The binder covers a mostly helical face of its target, a RelE/StbE family toxin from Treponema. Two helices and the turn between them present a hydrophobic strip of leucine, isoleucine, valine, alanine and phenylalanine side chains. Charged residues line its edges, and the turn offers hydrogen-bonding groups at one end.

The target sequence is: MAYKVRIADTAKANLDEIIRYIAEKLSNSKAAVSLLADFEKCKNNLKDLPYMYPLCNDTRLQKKGYRRFLFYKNYVALYSINDKGKIVNILHIFYAECDYAKSV

The starting binder is this nanobody: QVQLVESGGGLVQPGGSLRLSCAASGRGSNILAMNWVRQPPGKGLEWVSGITAITDRTTYADSVEGRFTIIRDNDKKMVYLQMTSLKTEDTAVYYCAKGLRGGKTEPLDYEGQGTQVTVSS

Predicted structure:
Amino acid sequence: MAYKVRIADTAKANLDEIIRYIAEKLSNSKAAVSLLADFEKCKNNLKDLPYMYPLCNDTRLQKKGYRRFLFYKNYVALYSINDKGKIVNILHIFYAECDYAKSV
Amino acid sequence: QVQLVESGGGLVQPGGSLRLSCAASGRGSNILAMNWVRQPPGKGLEWVSGITAITDRTTYADSVEGRFTIIRDNDKKMVYLQMTSLKTEDTAVYYCAKGLRGGKTEPLDYEGQGTQVTVSS
């Protein structure tokens, strides 16, 4: 049975801030659309392959079983798997060189 | 390709309500963001509202915030604009447009004929 992929409110806010910055502040709507498309592609893979992406590098997040995927060059999405409920929760989205482990 | 068809316009009195519909047809689910734009008589295009499909974040022009609601129904491939408390200045041809609203120099692409909304006593 395929997993249901949910996006937490925090991750939605992260994503909206990123796309708004690129589309509006940088006047680059094409790049913002491409970022969203790449995010959706990676997110859709999680329906059937929730474990395809690696665990987080941070030891604390790794012990929690948190995983991450990279999209659109240097953005990272942090997610967890509720295997019993067949749910993937996308929790946070950060720029990859940010020390996001301190923020979660 | 996705084609967009607007409907639901009409003549309404000030203070009235209308719901505009934007039907998306064609193959795929590649529409990541949808917008309503309008053209008042004798004026240029004005952005009204937008919704981002993945996050369902909605945004509104200051002139319509609190009165208009953008709604997406992905199963029906529909986007709606629920308009309430209509004013004479809302009179315009309304178009739906795909894409993200960029800066001032990046206009949204619309391809439909639009739907006329006339607010008059």

Positions count from 1 along these sequences, not by Kabat or IMGT. All structures are predicted, and designs are ranked by a computational score, not by experiment.

At the start, the binder's CDR1 loop rests Leu32 on the second helix. CDR2 spans both helices with Ile54, Thr55 and Arg57, while CDR3 works around the turn with Leu100, Gly102 and Glu106. In the close-ups, old side chains are gray, new ones orange and target residues blue.

## Trial 1: Ile54 to valine, Thr55 to serine

Two CDR2 side chains each lost a carbon. Ile54 had packed against target Leu36, Phe39 and Glu40, while Thr55 lay on target Lys12, Leu15 and Asp16, hydrogen bonding to the aspartate. The variant had no confident pose from which to read contacts, and it ranked far worse than the start. Trimming both neighbors may leave too little bulk between the helices, though neither edit was tested alone.

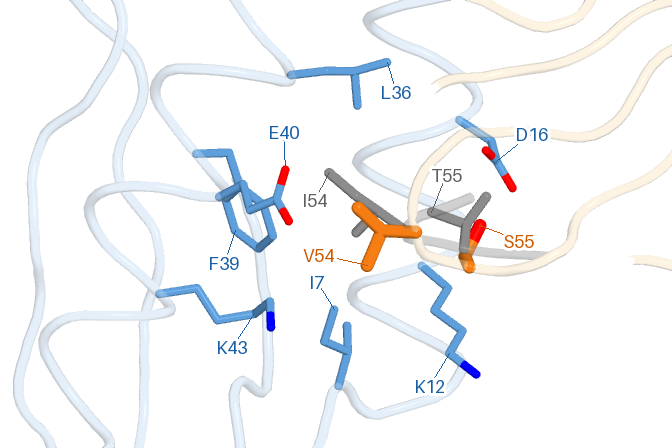
Val54 and Ser55, with the variant laid onto the earlier design's pose. Here and below, any dashes link polar atoms that lie close in one sampled model; the text counts only contacts that most of the models share.

## Trial 2: Arg101 to lysine

Arg101 in CDR3, which only grazed target Ala23, Glu24 and Ser29, became lysine. The lysine grazed the same residues, and binder Glu106 added packing against target Ser29. The design ranked better and became the running best. Since the charge and contacts at position 101 were retained, the benefit may come from a slight settling of the loop against the turn.

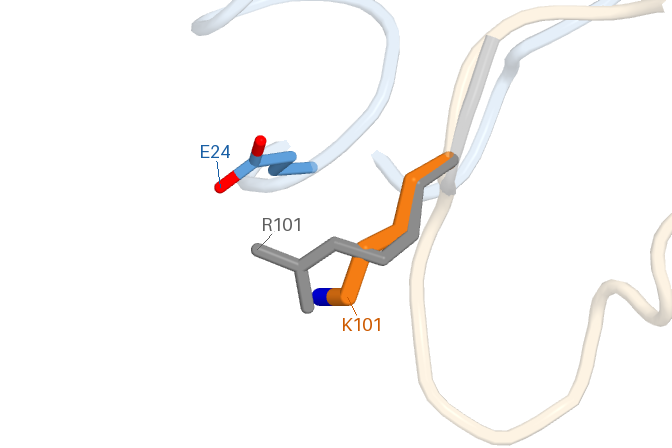
Arginine and lysine at binder position 101, shown with target Glu24.

## Trial 3: Thr52 and Glu106 to tyrosine

Tyrosine replaced both Thr52, which touched target Leu36, and Glu106, which lay along target Ser27, Asn28 and Ser29. The glutamate had hydrogen bonded to the backbone of the latter two and to the Ser29 side chain. No confident pose emerged, and the variant ranked far worse. A ring may be too large at position 52, or tyrosine may fail to reproduce the carboxylate's several bonds to the turn.

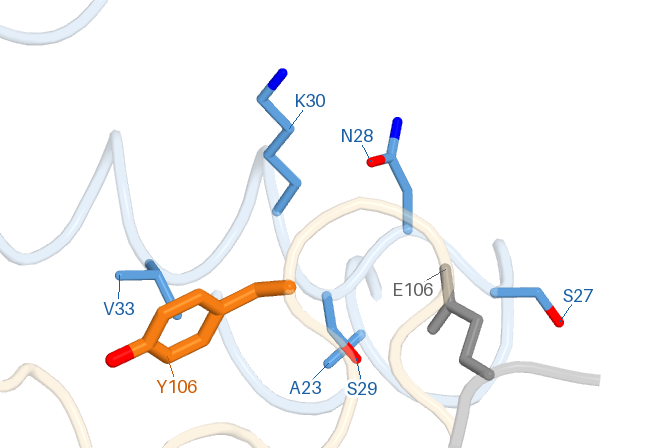
Tyr106 and the target's turn, with the variant laid onto the earlier pose.

## Trial 4: Thr55 to isoleucine, Leu100 to valine

Isoleucine replaced Thr55, which packed on target Lys12, Leu15 and Asp16 and hydrogen bonded to Asp16. Valine replaced Leu100, which contacted target Ile19, Ala23, Ala32 and Val33 and bonded to Ser29 through its own backbone. The variant could not be placed confidently and ranked far worse. Removing a hydroxyl in one loop while shortening an anchor in another may have been too much for this particular design, which does not rule out either residue in other surroundings.

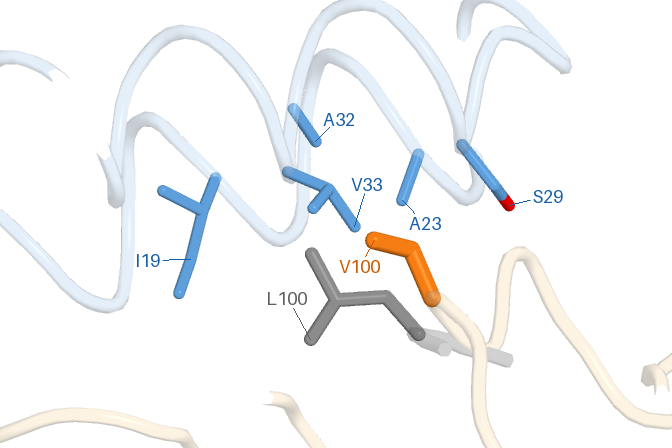
Val100 and nearby target residues, with the variant laid onto the earlier pose.

## Trial 5: Thr52 to tyrosine, Arg57 to histidine

Binder Thr52 had rested on target Leu36, and binder Arg57 on target Asp16, close to the like charge of target Arg20. With tyrosine and histidine there, the prediction gave no confident pose, and the design ranked far worse. Both variants carrying Tyr52 fared this way, consistent with crowding. However, the shorter, mostly neutral histidine could also be a poor partner for the aspartate.

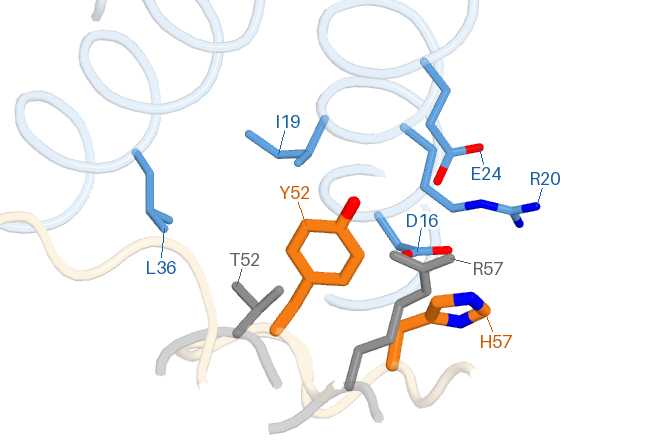
Binder Tyr52 and His57 with target Asp16, Ile19, Arg20, Glu24 and Leu36.

## Trial 6: Asn30 to histidine, Leu100 to tyrosine

This pair altered Asn30, which barely reached target Glu40, and Leu100, which sat among target Ile19, Ala23, Ala32 and Val33. There was no reliable pose to show new contacts, and the variant ranked far worse. Tyrosine is the likelier cause, because a long ring with a polar tip seems ill suited to that small aliphatic patch, but the histidine cannot be excluded.

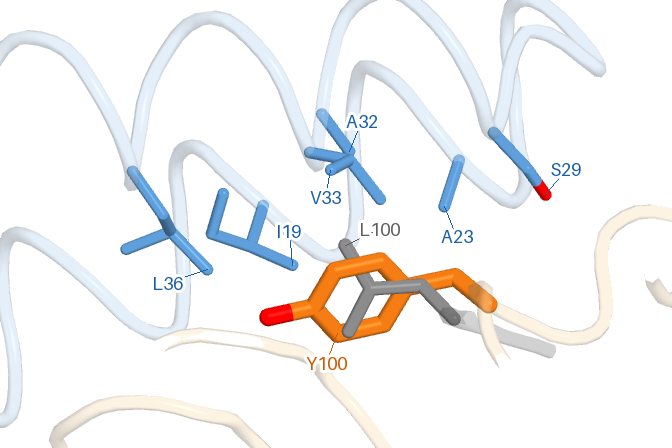
Binder Tyr100 with target Ile19, Ala23, Ser29, Ala32, Val33 and Leu36.

## Trial 7: Thr55 to glutamine, Glu106 to leucine

Both edits removed hydrogen-bonding residues: Thr55 had bonded to target Asp16 while packing on the first helix, and Glu106 to target Asn28 and Ser29. The new sequence yielded no confident pose and ranked far worse. Leucine's side chain cannot bond to the turn, and glutamine is longer and more flexible than threonine, so either change could have unsettled the interface.

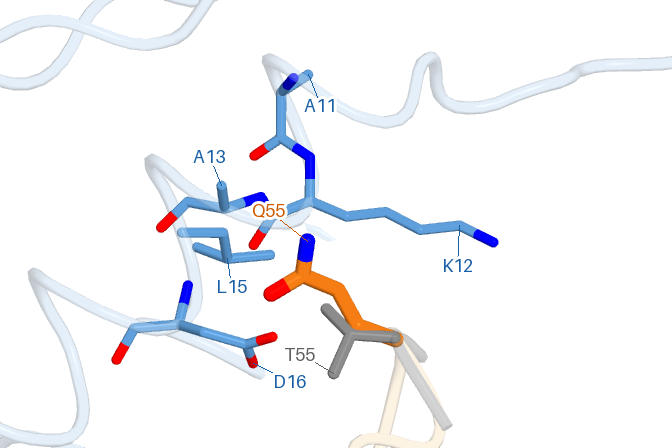
Gln55 by the target's first helix, with the variant laid onto the earlier pose.

## Trial 8: Asn30 to histidine, Leu32 to asparagine

These edits both fall in CDR1, where Asn30 skimmed target Glu40 and Leu32 packed against target Leu36 and Ala37. The variant had no dependable pose and ranked far worse. Putting a polar amide against that hydrophobic surface probably removes a useful contact. His30 also appeared in trial 6, however, so its share remains uncertain.

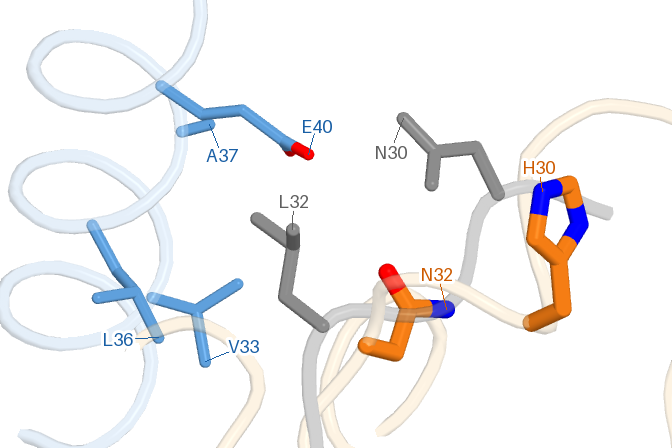
His30 and Asn32, with the variant laid onto the earlier pose.

## Trial 9: Thr52 and Thr55 to isoleucine

Two CDR2 threonines became isoleucines. Thr52 had touched target Leu36, and Thr55 target Lys12, Leu15 and Asp16. Ile52 now reached Ile19 as well as Leu36, while Ile55 kept Lys12 and Asp16 but gave up Leu15 and the hydrogen bond to Asp16. Binder Arg57 formed a salt bridge with that aspartate. Elsewhere, binder Ile54 left target Leu36, and the backbones of Leu100 and Gly102 lost their bonds to target Ser29.

The design ranked better and took the lead. Hydrophobic packing across both helices, together with the salt bridge, plausibly outweighed the losses, although the credit cannot be divided between the edits.

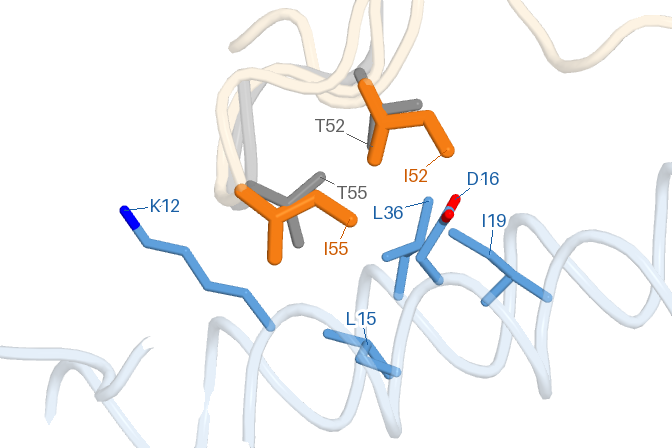
Binder Ile52 and Ile55 with target Lys12, Leu15, Asp16, Ile19 and Leu36.

## Trial 10: Gly103 to proline, Glu106 to serine

In CDR3, Gly103 had shared a backbone hydrogen bond with target Ala23, and Glu106 had packed on and bonded to target Asn28 and Ser29. Pro103 only brushed target Ala23, Glu24 and Ser27, and Ser106 made no consistent contact. Binder Leu100 regained its bond to Ser29 but left Ala23, while Ile55 picked up target Leu15.

The variant ranked worse. Proline has no backbone NH to donate and serine has a short reach, so the loop probably lost more around the turn than it recovered.

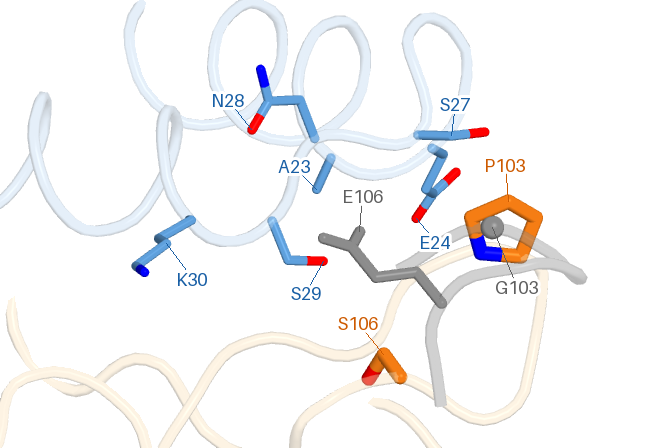
Binder Pro103 and Ser106 with target residues in and around the turn.

## Trial 11: Gly102 to isoleucine

Binder Gly102 had scarcely touched target Ala23, Glu24 and Ser29. Isoleucine there packed against target Ile19, Arg20, Ala23 and Glu24, and binder Ile55 gained target Leu15. Meanwhile, binder Ile52 lost target Leu36, and both Leu100 and Gly103 lost their contacts with target Ala23.

This single edit ranked far worse. The added side chain seems to act as a wedge, making contacts of its own while displacing those of other residues.

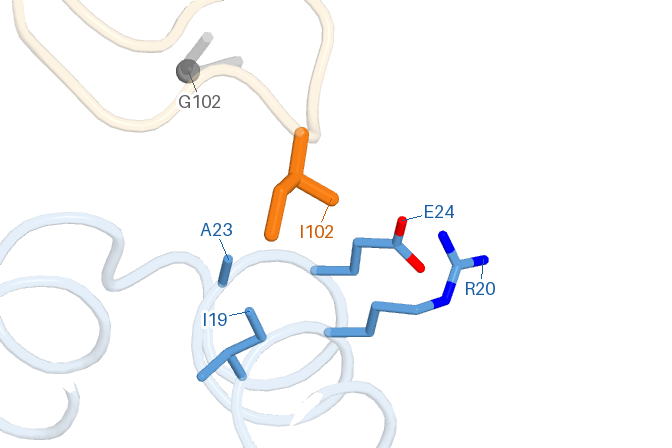
Ile102 with target Ile19, Arg20, Ala23 and Glu24, the old binder laid onto the new pose.

## Trial 12: Ile54 to glutamate, Gly102 to tyrosine

Binder Ile54 had packed among target Ile7, Phe39, Glu40 and Lys43, whereas Gly102 made only glancing contact. Glu54 formed a salt bridge with Lys43 but sat near the like charge of Glu40. Tyr102 covered target Ile19, Arg20, Ala23 and Glu24 and hydrogen bonded to Asp16. Among other shifts, binder Asp56 paired with target Lys12, while Leu100 and Gly103 again lost target Ala23.

The design ranked far worse. Bulk at position 102 probably displaced CDR3 as before, and a carboxylate in a partly hydrophobic site may have added to the cost.

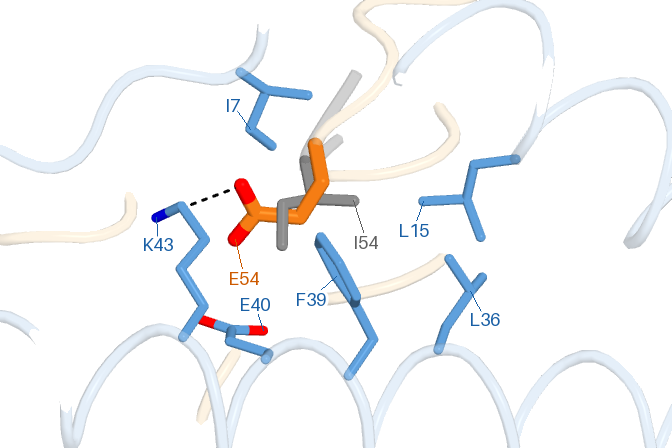
Binder Glu54 with target Ile7, Leu15, Leu36, Phe39, Glu40 and Lys43.

## Trial 13: Ile55 to aspartate

Aspartate replaced binder Ile55, which had leaned on target Lys12 and Asp16. No confident pose resulted, and the variant ranked far worse. Although an acid could in principle pair with Lys12, repulsion from Asp16 and the cost of partly burying a charge probably dominate here.

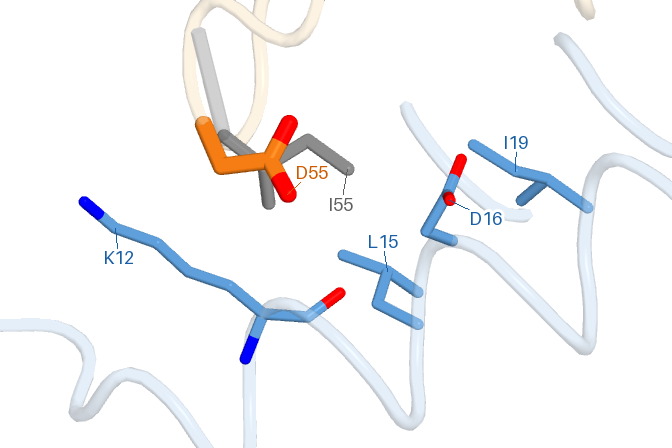
Asp55 by the target's first helix, with the variant laid onto the earlier pose.

## Trial 14: Ala53 to proline, Leu100 to valine

Binder Ala53 had no lasting target contact, while Leu100 packed on target Ala23, Ala32, Val33 and Leu36. Pro53 likewise made none. Val100 kept all but Leu36, and its backbone bonded to target Ser29, as did that of Gly102. In CDR2, Ile55 gained target Leu15 and Asp56 formed a salt bridge with target Lys12. Binder Leu32 stopped packing on Leu36, and Arg57 on target Asp16.

The design ranked better and became the running best. Proline may stiffen CDR2 in a useful shape, and valine may let CDR3 sit closer. Valine was also in the low-ranking pair of trial 4, so its surroundings appear to matter.

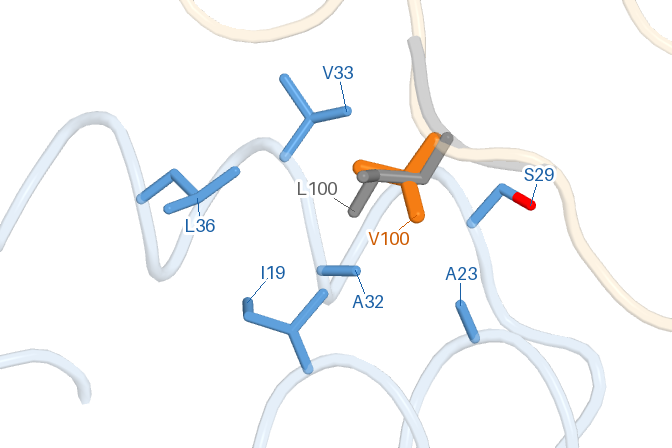
Leucine and valine at binder position 100, with nearby target residues.

## Trial 15: Lys101 to glutamine, Gly103 to arginine

Binder Lys101 had lightly touched target Ala23, Glu24 and Ser29, and Gly103 had bonded to the backbone of Ala23. Gln101 remained equally peripheral, while Arg103 hydrogen bonded to target Ser27 instead. Binder Glu106 lost a hydrogen bond to Ser29.

The variant ranked about the same, leaving the running best in place. The polar contacts gained and lost may roughly cancel, and a positive charge at position 101 looks dispensable.

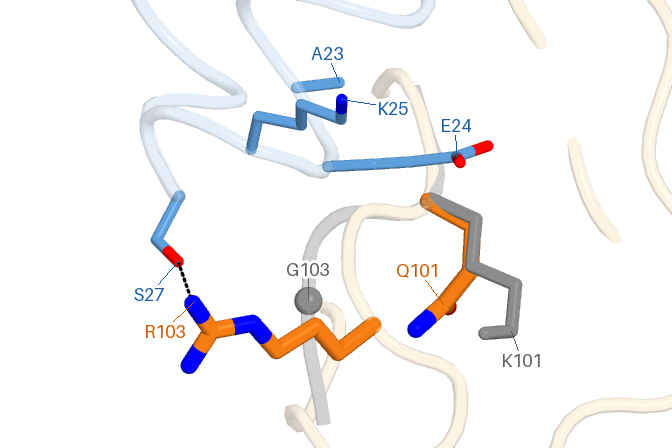
Binder Gln101 and Arg103 with target Ala23, Glu24, Lys25 and Ser27.

## Trial 16: Arg57 to lysine, Lys101 to glycine

Binder Arg57 had formed a salt bridge with target Asp16 while pressing on the like-charged target Arg20, and Lys101 barely met the target. Lys57 kept the bridge and packed on Asp16, staying near Arg20 without packing on it. Gly101 had no regular contact. Binder Leu32 traded target Glu40 for Val33, and Gly102 and Glu106 each lost a hydrogen bond to target Ser29.

The design ranked better. Lysine's smaller charged group may fit more comfortably beside Arg20, though extra backbone freedom from glycine could also contribute.

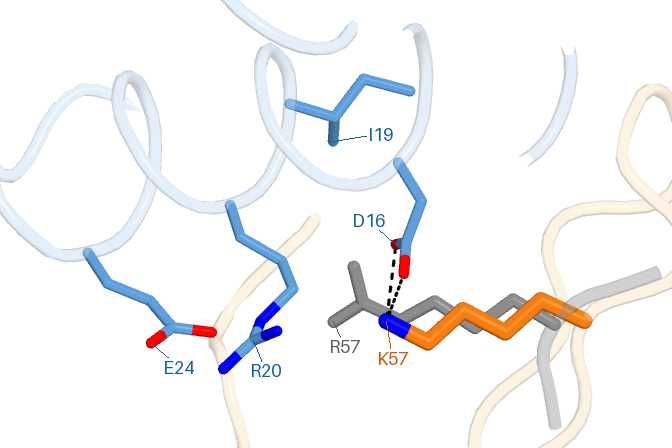
Arginine and lysine at binder position 57, with target Asp16, Ile19, Arg20 and Glu24.

## What the predictions favor

The best design overall came from trial 16: QVQLVESGGGLVQPGGSLRLSCAASGRGSNILAMNWVRQPPGKGLEWVSGIIPIIDKTTYADSVEGRFTIIRDNDKKMVYLQMTSLKTEDTAVYYCAKGVGGGKTEPLDYEGQGTQVTVSS

It ranked far better than the start and has a confident predicted interface. Its changed residues are Ile52, Pro53, Ile55, Lys57, Val100 and Gly101.

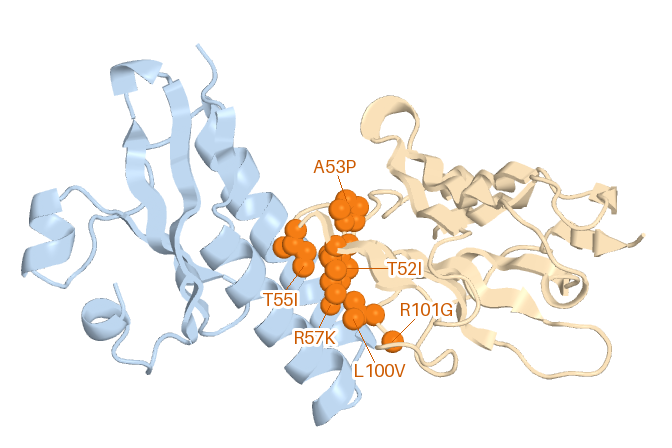
The final complex, with the target pale blue, the binder pale orange and side chains that differ from the start as orange spheres.

The predictions favor medium-sized aliphatic side chains along the hydrophobic strip. Binder Leu32 covers target Val33, Leu36 and Ala37, and Ile52 joins it on Leu36. Binder Ile54 meets target Ile7, Phe39 and Glu40, while Ile55 lies on target Lys12, Leu15 and Asp16. In CDR3, Val100 packs on target Ile19, Ala23 and Ala32 and bonds to Ser29 through its backbone.

Charges are favored at the rim, where binder Asp56 pairs with target Lys12 and binder Lys57 with target Asp16, although target Arg20 remains close. Binder position 101 tolerates varied side chains. Glu106 is not among the final design's main contacts, yet every variant replacing it ranked lower, always alongside a second edit, so keeping it is the cautious choice.

The clearest things to avoid, each supported by a single edit, are bulk at binder position 102 and aspartate at 55. Paired edits also argue, less firmly, against tyrosine at 52 or 100, polar replacements at 32 or 54, and shrinking 54 and 55 together. On this surface, the predictions prefer compact packing across both helices, matched charges at the edge and a glycine at 102 that lets CDR3 lie close.